Biochemist: The target is a putative phage metallopeptidase domain-containing protein, possibly just one domain of it.

Its sequence is: MRVRSVAKRVKFEFESAEDVKERIHEIVNKLDLGHVDVINVYCVRSTGSGARAYARIWGLSKIFQFAAGFKPTYVIEVLSHYYDKLSEEEKIKVLIHELMHIPKTFSGALKPHSGKHHRINSREVNKLFQQYMEVDL

The starting design is a 90-residue minibinder: SEEEREERIYSFLMLLIEGIKAAKEAGAKEAEERAWILLLAAVMAIEESARREGRSVDVDRLYERLLDLADDEEIKAYIRRRLEERRRRR

The two are predicted to dock like this:
Amino acid sequence: MRVRSVAKRVKFEFESAEDVKERIHEIVNKLDLGHVDVINVYCVRSTGSGARAYARIWGLSKIFQFAAGFKPTYVIEVLSHYYDKLSEEEKIKVLIHELMHIPKTFSGALKPHSGKHHRINSREVNKLFQQYMEVDL
Amino acid sequence: SEEEREERIYSFLMLLIEGIKAAKEAGAKEAEERAWILLLAAVMAIEESARREGRSVDVDRLYERLLDLADDEEIKAYIRRRLEERRRRR
């Protein structure tokens, strides 16, 4: 998801985001996203980015997996000054959007916003959000 | 072997560090941010693997080697902070 521009970037900093990790666990569980290996999804919070987005997702390349002996891995980054101001509903939708980029193979690759058999947009995110709200865990 | 894996991890971290330095030198802010996130991810994965599996890879020694060779002050500060935090939690 994207936001309108920020006035200026100060210093790019980041840290582990335990709150986001807990929410990712909840979303994956409620939406039954069995292909998402949550142990290998890391969540971080950043400040001072030049990017104009609520969140971003990164997949670690195959060379990284081979060189270091890691399993396929993803990083979900929330950009603190945009993300932290969101309502709970909006935060969930943002994270659902990022999770939609993870392919069923959980390979470290990322699905683009549109492809031959899928689309990642607000309409699809809202569908998943409604499913999330309907599940009582 | 464990020694070969540790050397592979060290080499990969140095490669990530060189990527950050190259992006900084080029003034490529978006590329620099991507490179930092990759380093962060590697660090988190290495530390979690060591914690969960009781691995023989000595993460602190790995970081000390990086500090000896890194010549960028921002990167050194990051690694130093990781090392200090790990020592406090022990």

Where does it sit on the target?

Structural biologist: The binder's helix 2 lies across target strands bearing F14, Y42, V44, R56 and W58, and reaches loop residues such as F12, S49, L60 and F70. Its helix 1 meets a helical patch of the target around F64, A67 and A68. All structures and outcomes here are computational estimates, and none has been measured.

Biochemist: What does L38Q, in helix 2, do?

Structural biologist: It comes out ahead of the start in the prediction and becomes the running best. The leucine rests against target L60, whereas glutamine hydrogen-bonds to the backbone of G59 and S61 on either side. An amide probably suits this spot because it can satisfy backbone groups that a hydrocarbon cannot.

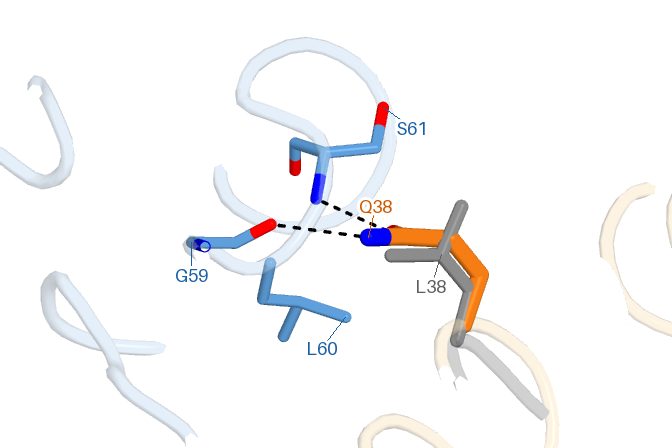
Binder edit L38Q beside target G59, L60 and S61, with the old side chain gray, the new one orange and target residues blue. The close-ups each come from a single predicted structure, whose polar contacts are dashed; the discussion ignores those that don't recur across predictions.

Biochemist: And R5K, in helix 1?

Structural biologist: The prediction puts it level with the running best, so R5 stays. Arginine hydrogen-bonds to the backbone of target A68, while lysine finds no lasting partner. That bond seems to count for little on its own.

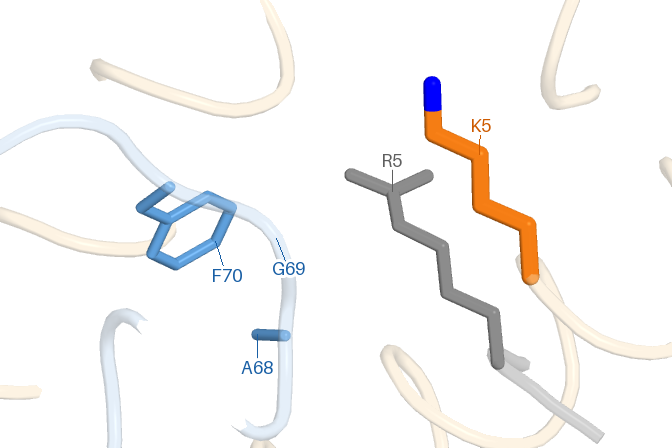
Binder edit R5K with target A68, G69 and F70.

Biochemist: How about the binder's F12I, in the same helix?

Structural biologist: This variant comes out ahead in the prediction and is kept. Both side chains touch target F64. Elsewhere, binder K24 gains contact with target R9, and binder A41 with target L60. The smaller hydrophobic side chain may let the helices settle better, though its own contacts don't explain the gain.

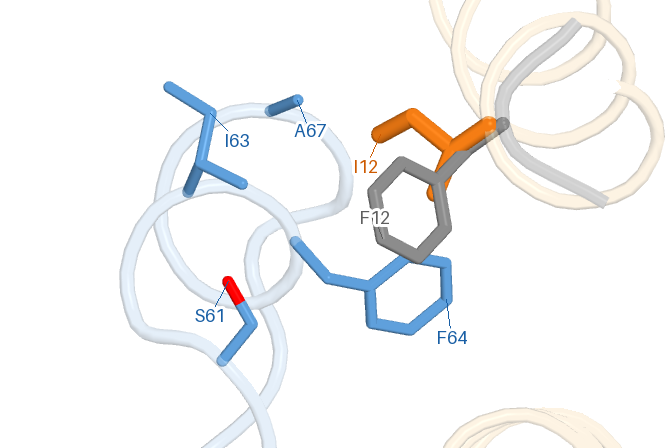
Binder edit F12I with target S61, I63, F64 and A67.

Biochemist: What happens with E33S, in helix 2?

Structural biologist: It falls far behind in the prediction and is dropped. Glutamate lies against target F12 and S49, hydrogen-bonds to S49 and the G50 backbone, and forms a salt bridge with R56. Serine still touches F12 and hydrogen-bonds to R56, but lets go of S49 and G50. Binder E30 picks up a salt bridge to R56 without rescuing the variant, suggesting that a nearby charge is not enough.

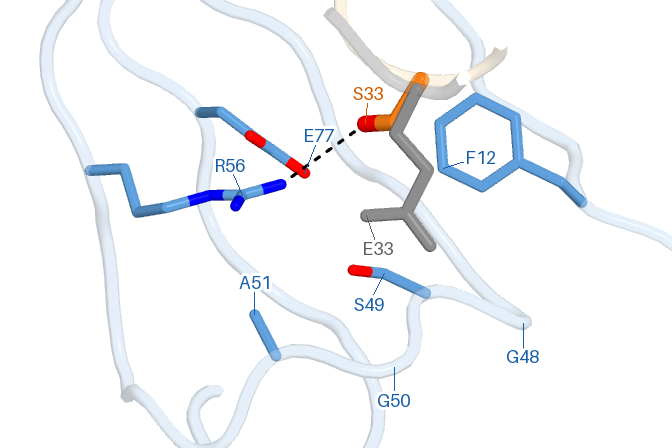
Binder edit E33S with target F12, S49, G50 and R56.

Biochemist: And the binder's S49R, further along that helix?

Structural biologist: In the prediction it comes out behind, so serine stays. Arginine keeps serine's contact with target F70 and adds hydrogen bonds to the A68 and G69 backbone, while binder K24 leaves target R9. These contacts don't readily explain the setback, and added hydrogen bonds are no guarantee of a gain.

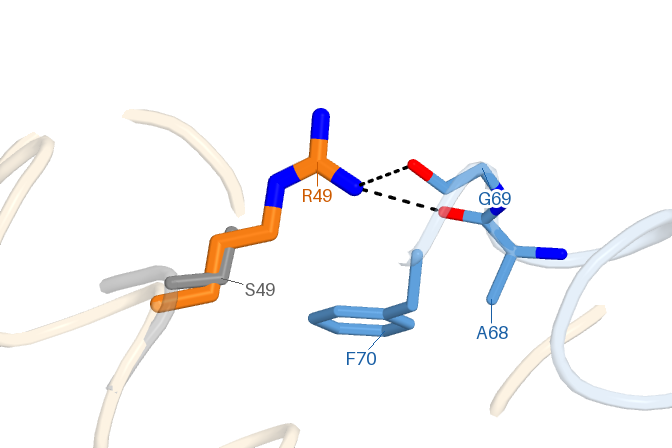
Binder edit S49R with target A68, G69 and F70.

Biochemist: What about M14R/A41G, in helices 1 and 2?

Structural biologist: The pair comes out ahead in the prediction, and both carry forward. Position 14 has no persistent target contact either way. Alanine 41 touches target L60, while glycine only grazes L60 and V75. Binder M44 gains contact with target V44, and binder A45 with target Y42 and F64. Losing the methyl group may let helix 2 sit closer, but neither edit is tested alone.

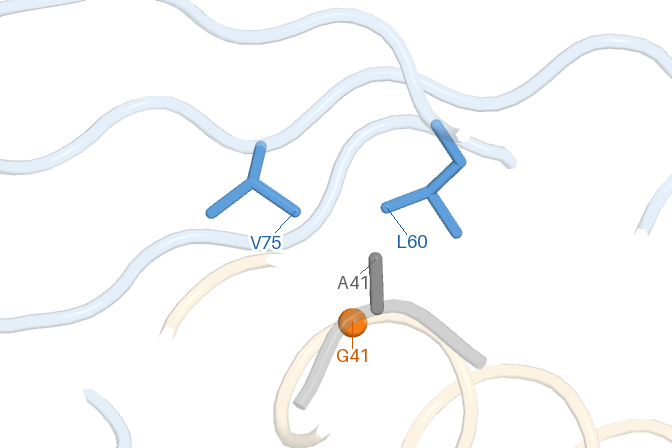
Binder edit A41G with target L60 and V75.

Biochemist: How does R5Y/R8W/E33Q/A45M fare, across the same helices?

Structural biologist: It comes out far behind in the prediction, and none of it is kept. Tyrosine 5 and tryptophan 8 give up the arginines' hydrogen bonds to the target backbone at A68 and A67. Glutamine 33 hydrogen-bonds to target R56 and the S49 backbone, but lacks the salt bridge and the G50 bond. Methionine 45 extends to target L60 and T73. The polar losses plausibly outweigh that added packing, though no single edit can be blamed.

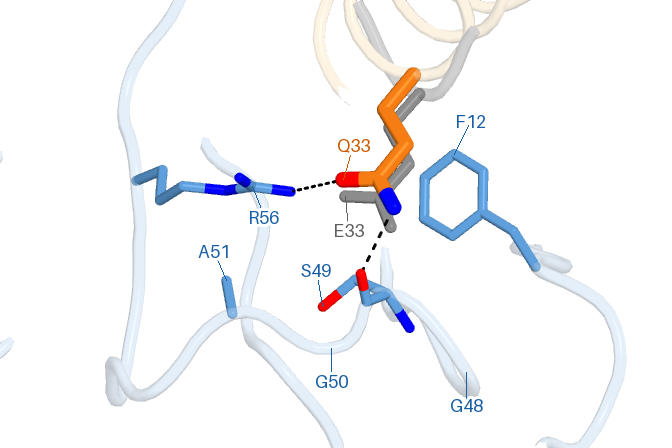
Binder edit E33Q with target F12, S49, G50 and R56.

Biochemist: What does E33D do by itself?

Structural biologist: The prediction places it behind the running best, so glutamate remains. Aspartate preserves the salt bridge to target R56 and the hydrogen bond to S49, but loses the G50 bond and the packing against S49. With the same charge on a side chain one carbon shorter, reach appears to matter.

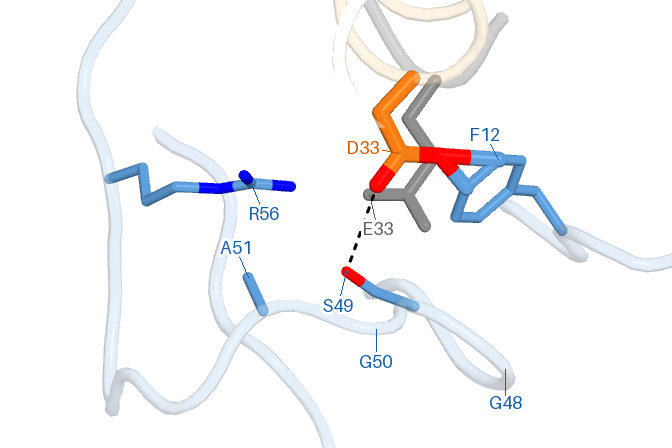
Binder edit E33D with target F12, S49, G50 and R56.

Biochemist: And K29R/A45L/E48D, all in helix 2?

Structural biologist: Together they come out ahead in the prediction and make the new running best. Arginine 29 retains lysine's hydrogen bonds to the backbone of target V10 and G48, although it sits near the like-charged R9. Leucine 45 keeps target Y42 and F70 and trades F64 for L60. Aspartate 48 hydrogen-bonds to Y42, which glutamate only touched. Binder I12 and L16 also gain contacts with target I63 and F64, respectively. A better fit around Y42 is plausible, but the credit belongs to the set.

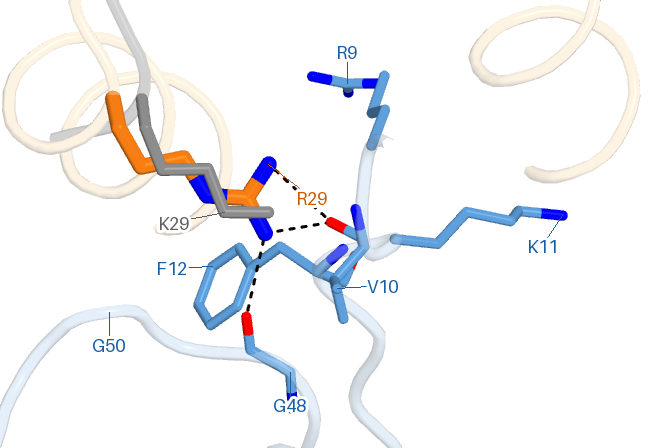
Binder edit K29R with target R9, V10 and G48.

Biochemist: What does E33D do in this background?

Structural biologist: Again it comes out behind in the prediction and is discarded. Here aspartate touches only target F12, with none of glutamate's links to S49, G50 or R56. That strengthens the inference that it is too short.

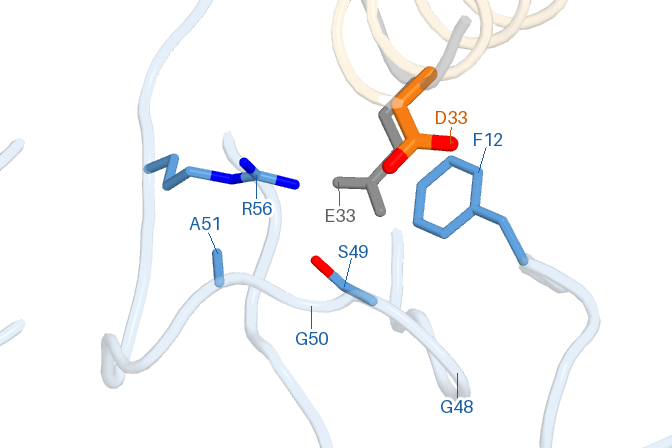
Binder edit E33D shown with target F12, S49, G50 and R56.

Biochemist: How about R29W?

Structural biologist: It draws even in the prediction, and arginine stays. Tryptophan exchanges the backbone hydrogen bonds to target V10 and G48 for packing against R4, G50 and A51, and removes a positive charge near R9. Binder E32 also loses its salt bridge to R9. The gains and losses may cancel.

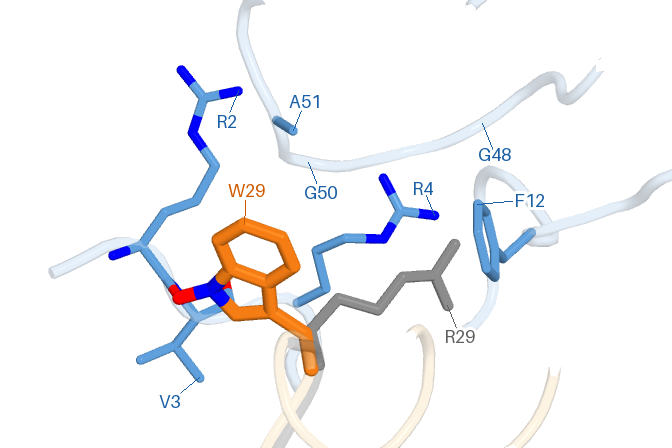
Binder edit R29W with target R4, G48, G50 and A51.

Biochemist: And R8E/I9A/I12F/S49V, mostly in helix 1?

Structural biologist: The prediction leaves this variant far behind, so the running best stands. Glutamate 8 still touches target A67 but loses arginine's bond to its backbone. Alanine 9 gives up isoleucine's contacts with target A68 and F70, and binder R5 loses its A68 bond too. Positions 12 and 49 keep their partners. A loosened helix 1 is a reasonable reading, though the edits can't be separated.

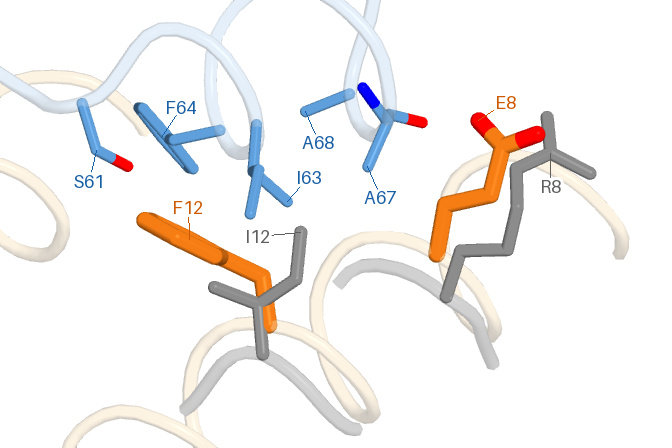
Binder edits I12F and R8E with target I63, F64, A67 and A68.

Biochemist: What comes of E32D, in helix 2?

Structural biologist: There is little change in the prediction, and E32 is retained. The shorter acid loses the salt bridge to target R9, as does binder E74. Those bridges may be worth little, as is common for charges exposed to water.

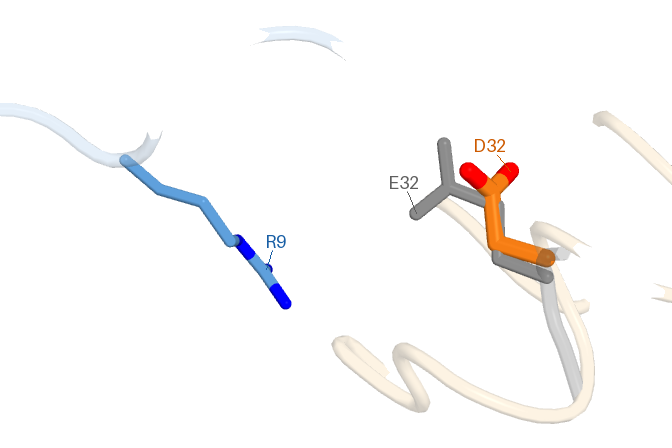
Binder edit E32D with target R9.

Biochemist: And I37M, in the middle of that helix?

Structural biologist: It comes out level in the prediction, so isoleucine stays. Both residues touch target F12 and W58. Methionine loses V75 and adds F14, V44 and E77. Its wider reach brings no clear benefit, perhaps because a flexible chain costs more to hold in place.

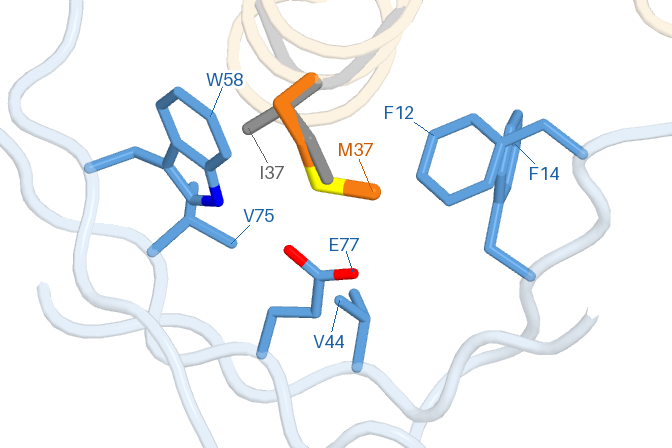
Binder edit I37M with target F12, F14, V44, W58, V75 and E77.

Biochemist: What about R8K/I9L/L16P/L40V, in helices 1 and 2?

Structural biologist: This set comes out ahead in the prediction, and all of it carries forward. Lysine 8 loses the backbone bond and only brushes target A67. Leucine 9 keeps target F70 but not A68, proline 16 leaves F64, and valine 40 keeps F14 but not V44. Meanwhile binder L15 gains target I63, and binder I37 gains target F14 and E77. Proline tends to bend or break helices, so some repositioning is possible, but the edited residues' contacts don't explain the gain.

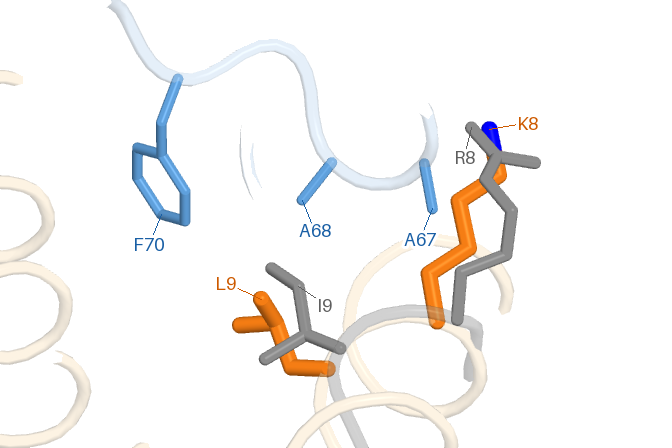
Binder edits I9L and R8K with target A67, A68 and F70.

Biochemist: How does I12F/D48E/E74R, which extends to helix 4, compare?

Structural biologist: It lands behind in the prediction and is set aside. Phenylalanine 12 keeps target F64 but loses I63, and glutamate 48 loses the hydrogen bond to target Y42. Arginine 74 gives up the salt bridge to target R9 and only skims K11 and F12, bringing a positive charge to a basic stretch. Any of these could contribute.

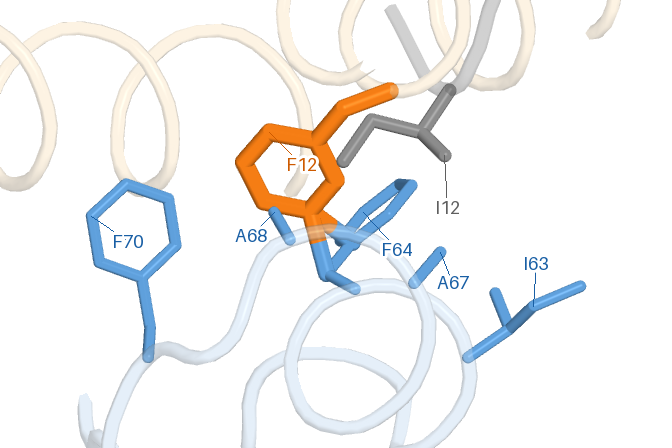
Binder edit I12F with target I63, F64, A67, A68 and F70.

Biochemist: And E74Q alone?

Structural biologist: The prediction has it about even with the running best, which keeps E74. Glutamine stays against target K11 and replaces the R9 salt bridge with a hydrogen bond to the target's F12 backbone. A negative charge seems optional here.

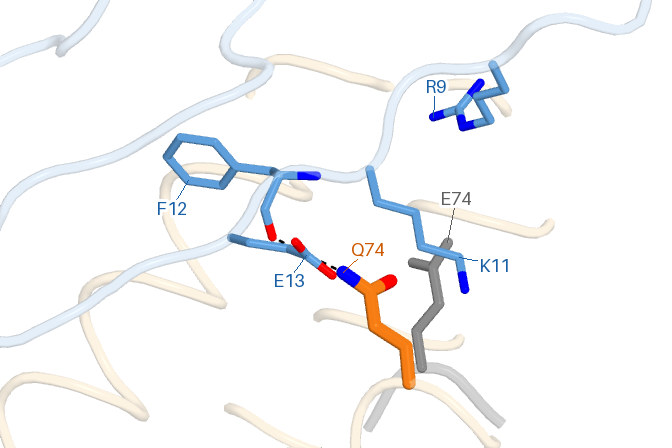
Binder edit E74Q with target R9, K11, F12 and E13.

Biochemist: What does E33Q/G41A/D48I do, in helix 2?

Structural biologist: It comes out far behind in the prediction and is not adopted. Glutamine 33 again loses the salt bridge to target R56 and the G50 bond. Alanine 41, like glycine, hardly meets target L60 and V75, while isoleucine 48 touches target Y42 but cannot hydrogen-bond to it. The single edits at 33 make that position a suspect, though this variant doesn't isolate it.

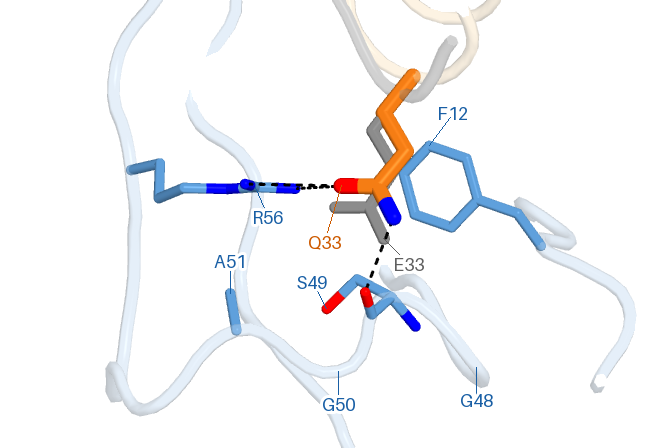
Binder edit E33Q shown with target F12, S49, G50 and R56.

Biochemist: Which design is best overall?

Structural biologist: The one carrying R8K/I9L/F12I/M14R/L16P/K29R/L38Q/L40V/A41G/A45L/E48D. It comes out far ahead of the start in the prediction, with a confidently modelled interface.

Its sequence is: SEEEREEKLYSILRLPIEGIKAAKEAGAREAEERAWIQLVGAVMLIEDSARREGRSVDVDRLYERLLDLADDEEIKAYIRRRLEERRRRR

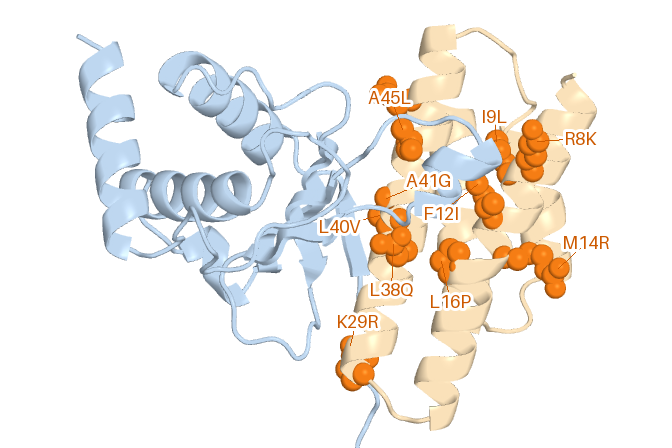
The whole final complex, with the target pale blue, the binder pale orange and side chains that differ from the start as orange spheres.

Biochemist: So what does this target want from a binder?

Structural biologist: The predictions favor a hydrophobic face on helix 2 with well-placed polar groups. The clearest are glutamate at 33, with the charge and length to join target R56, S49 and G50, and glutamine at 38, for the backbone of target G59 and S61. Around them, binder W36, I37, V40 and M44 cover target F12, F14, V44 and W58. Glycine at 41, leucine at 45 and aspartate at 48 appear to suit the region around target L60 and Y42, though their support comes only from combined edits.

On helix 1, the predictions favor isoleucine over phenylalanine at 12, facing target I63 and F64, and probably a sizeable aliphatic residue at 9 for target F70. Binder positions 5, 29, 32, 37 and 74 each tolerate a substitution, and salt bridges to target R9 look dispensable. The predictions argue against arginine at binder position 49 and, above all, against replacing E33: every variant that shortens it or removes its charge comes out behind.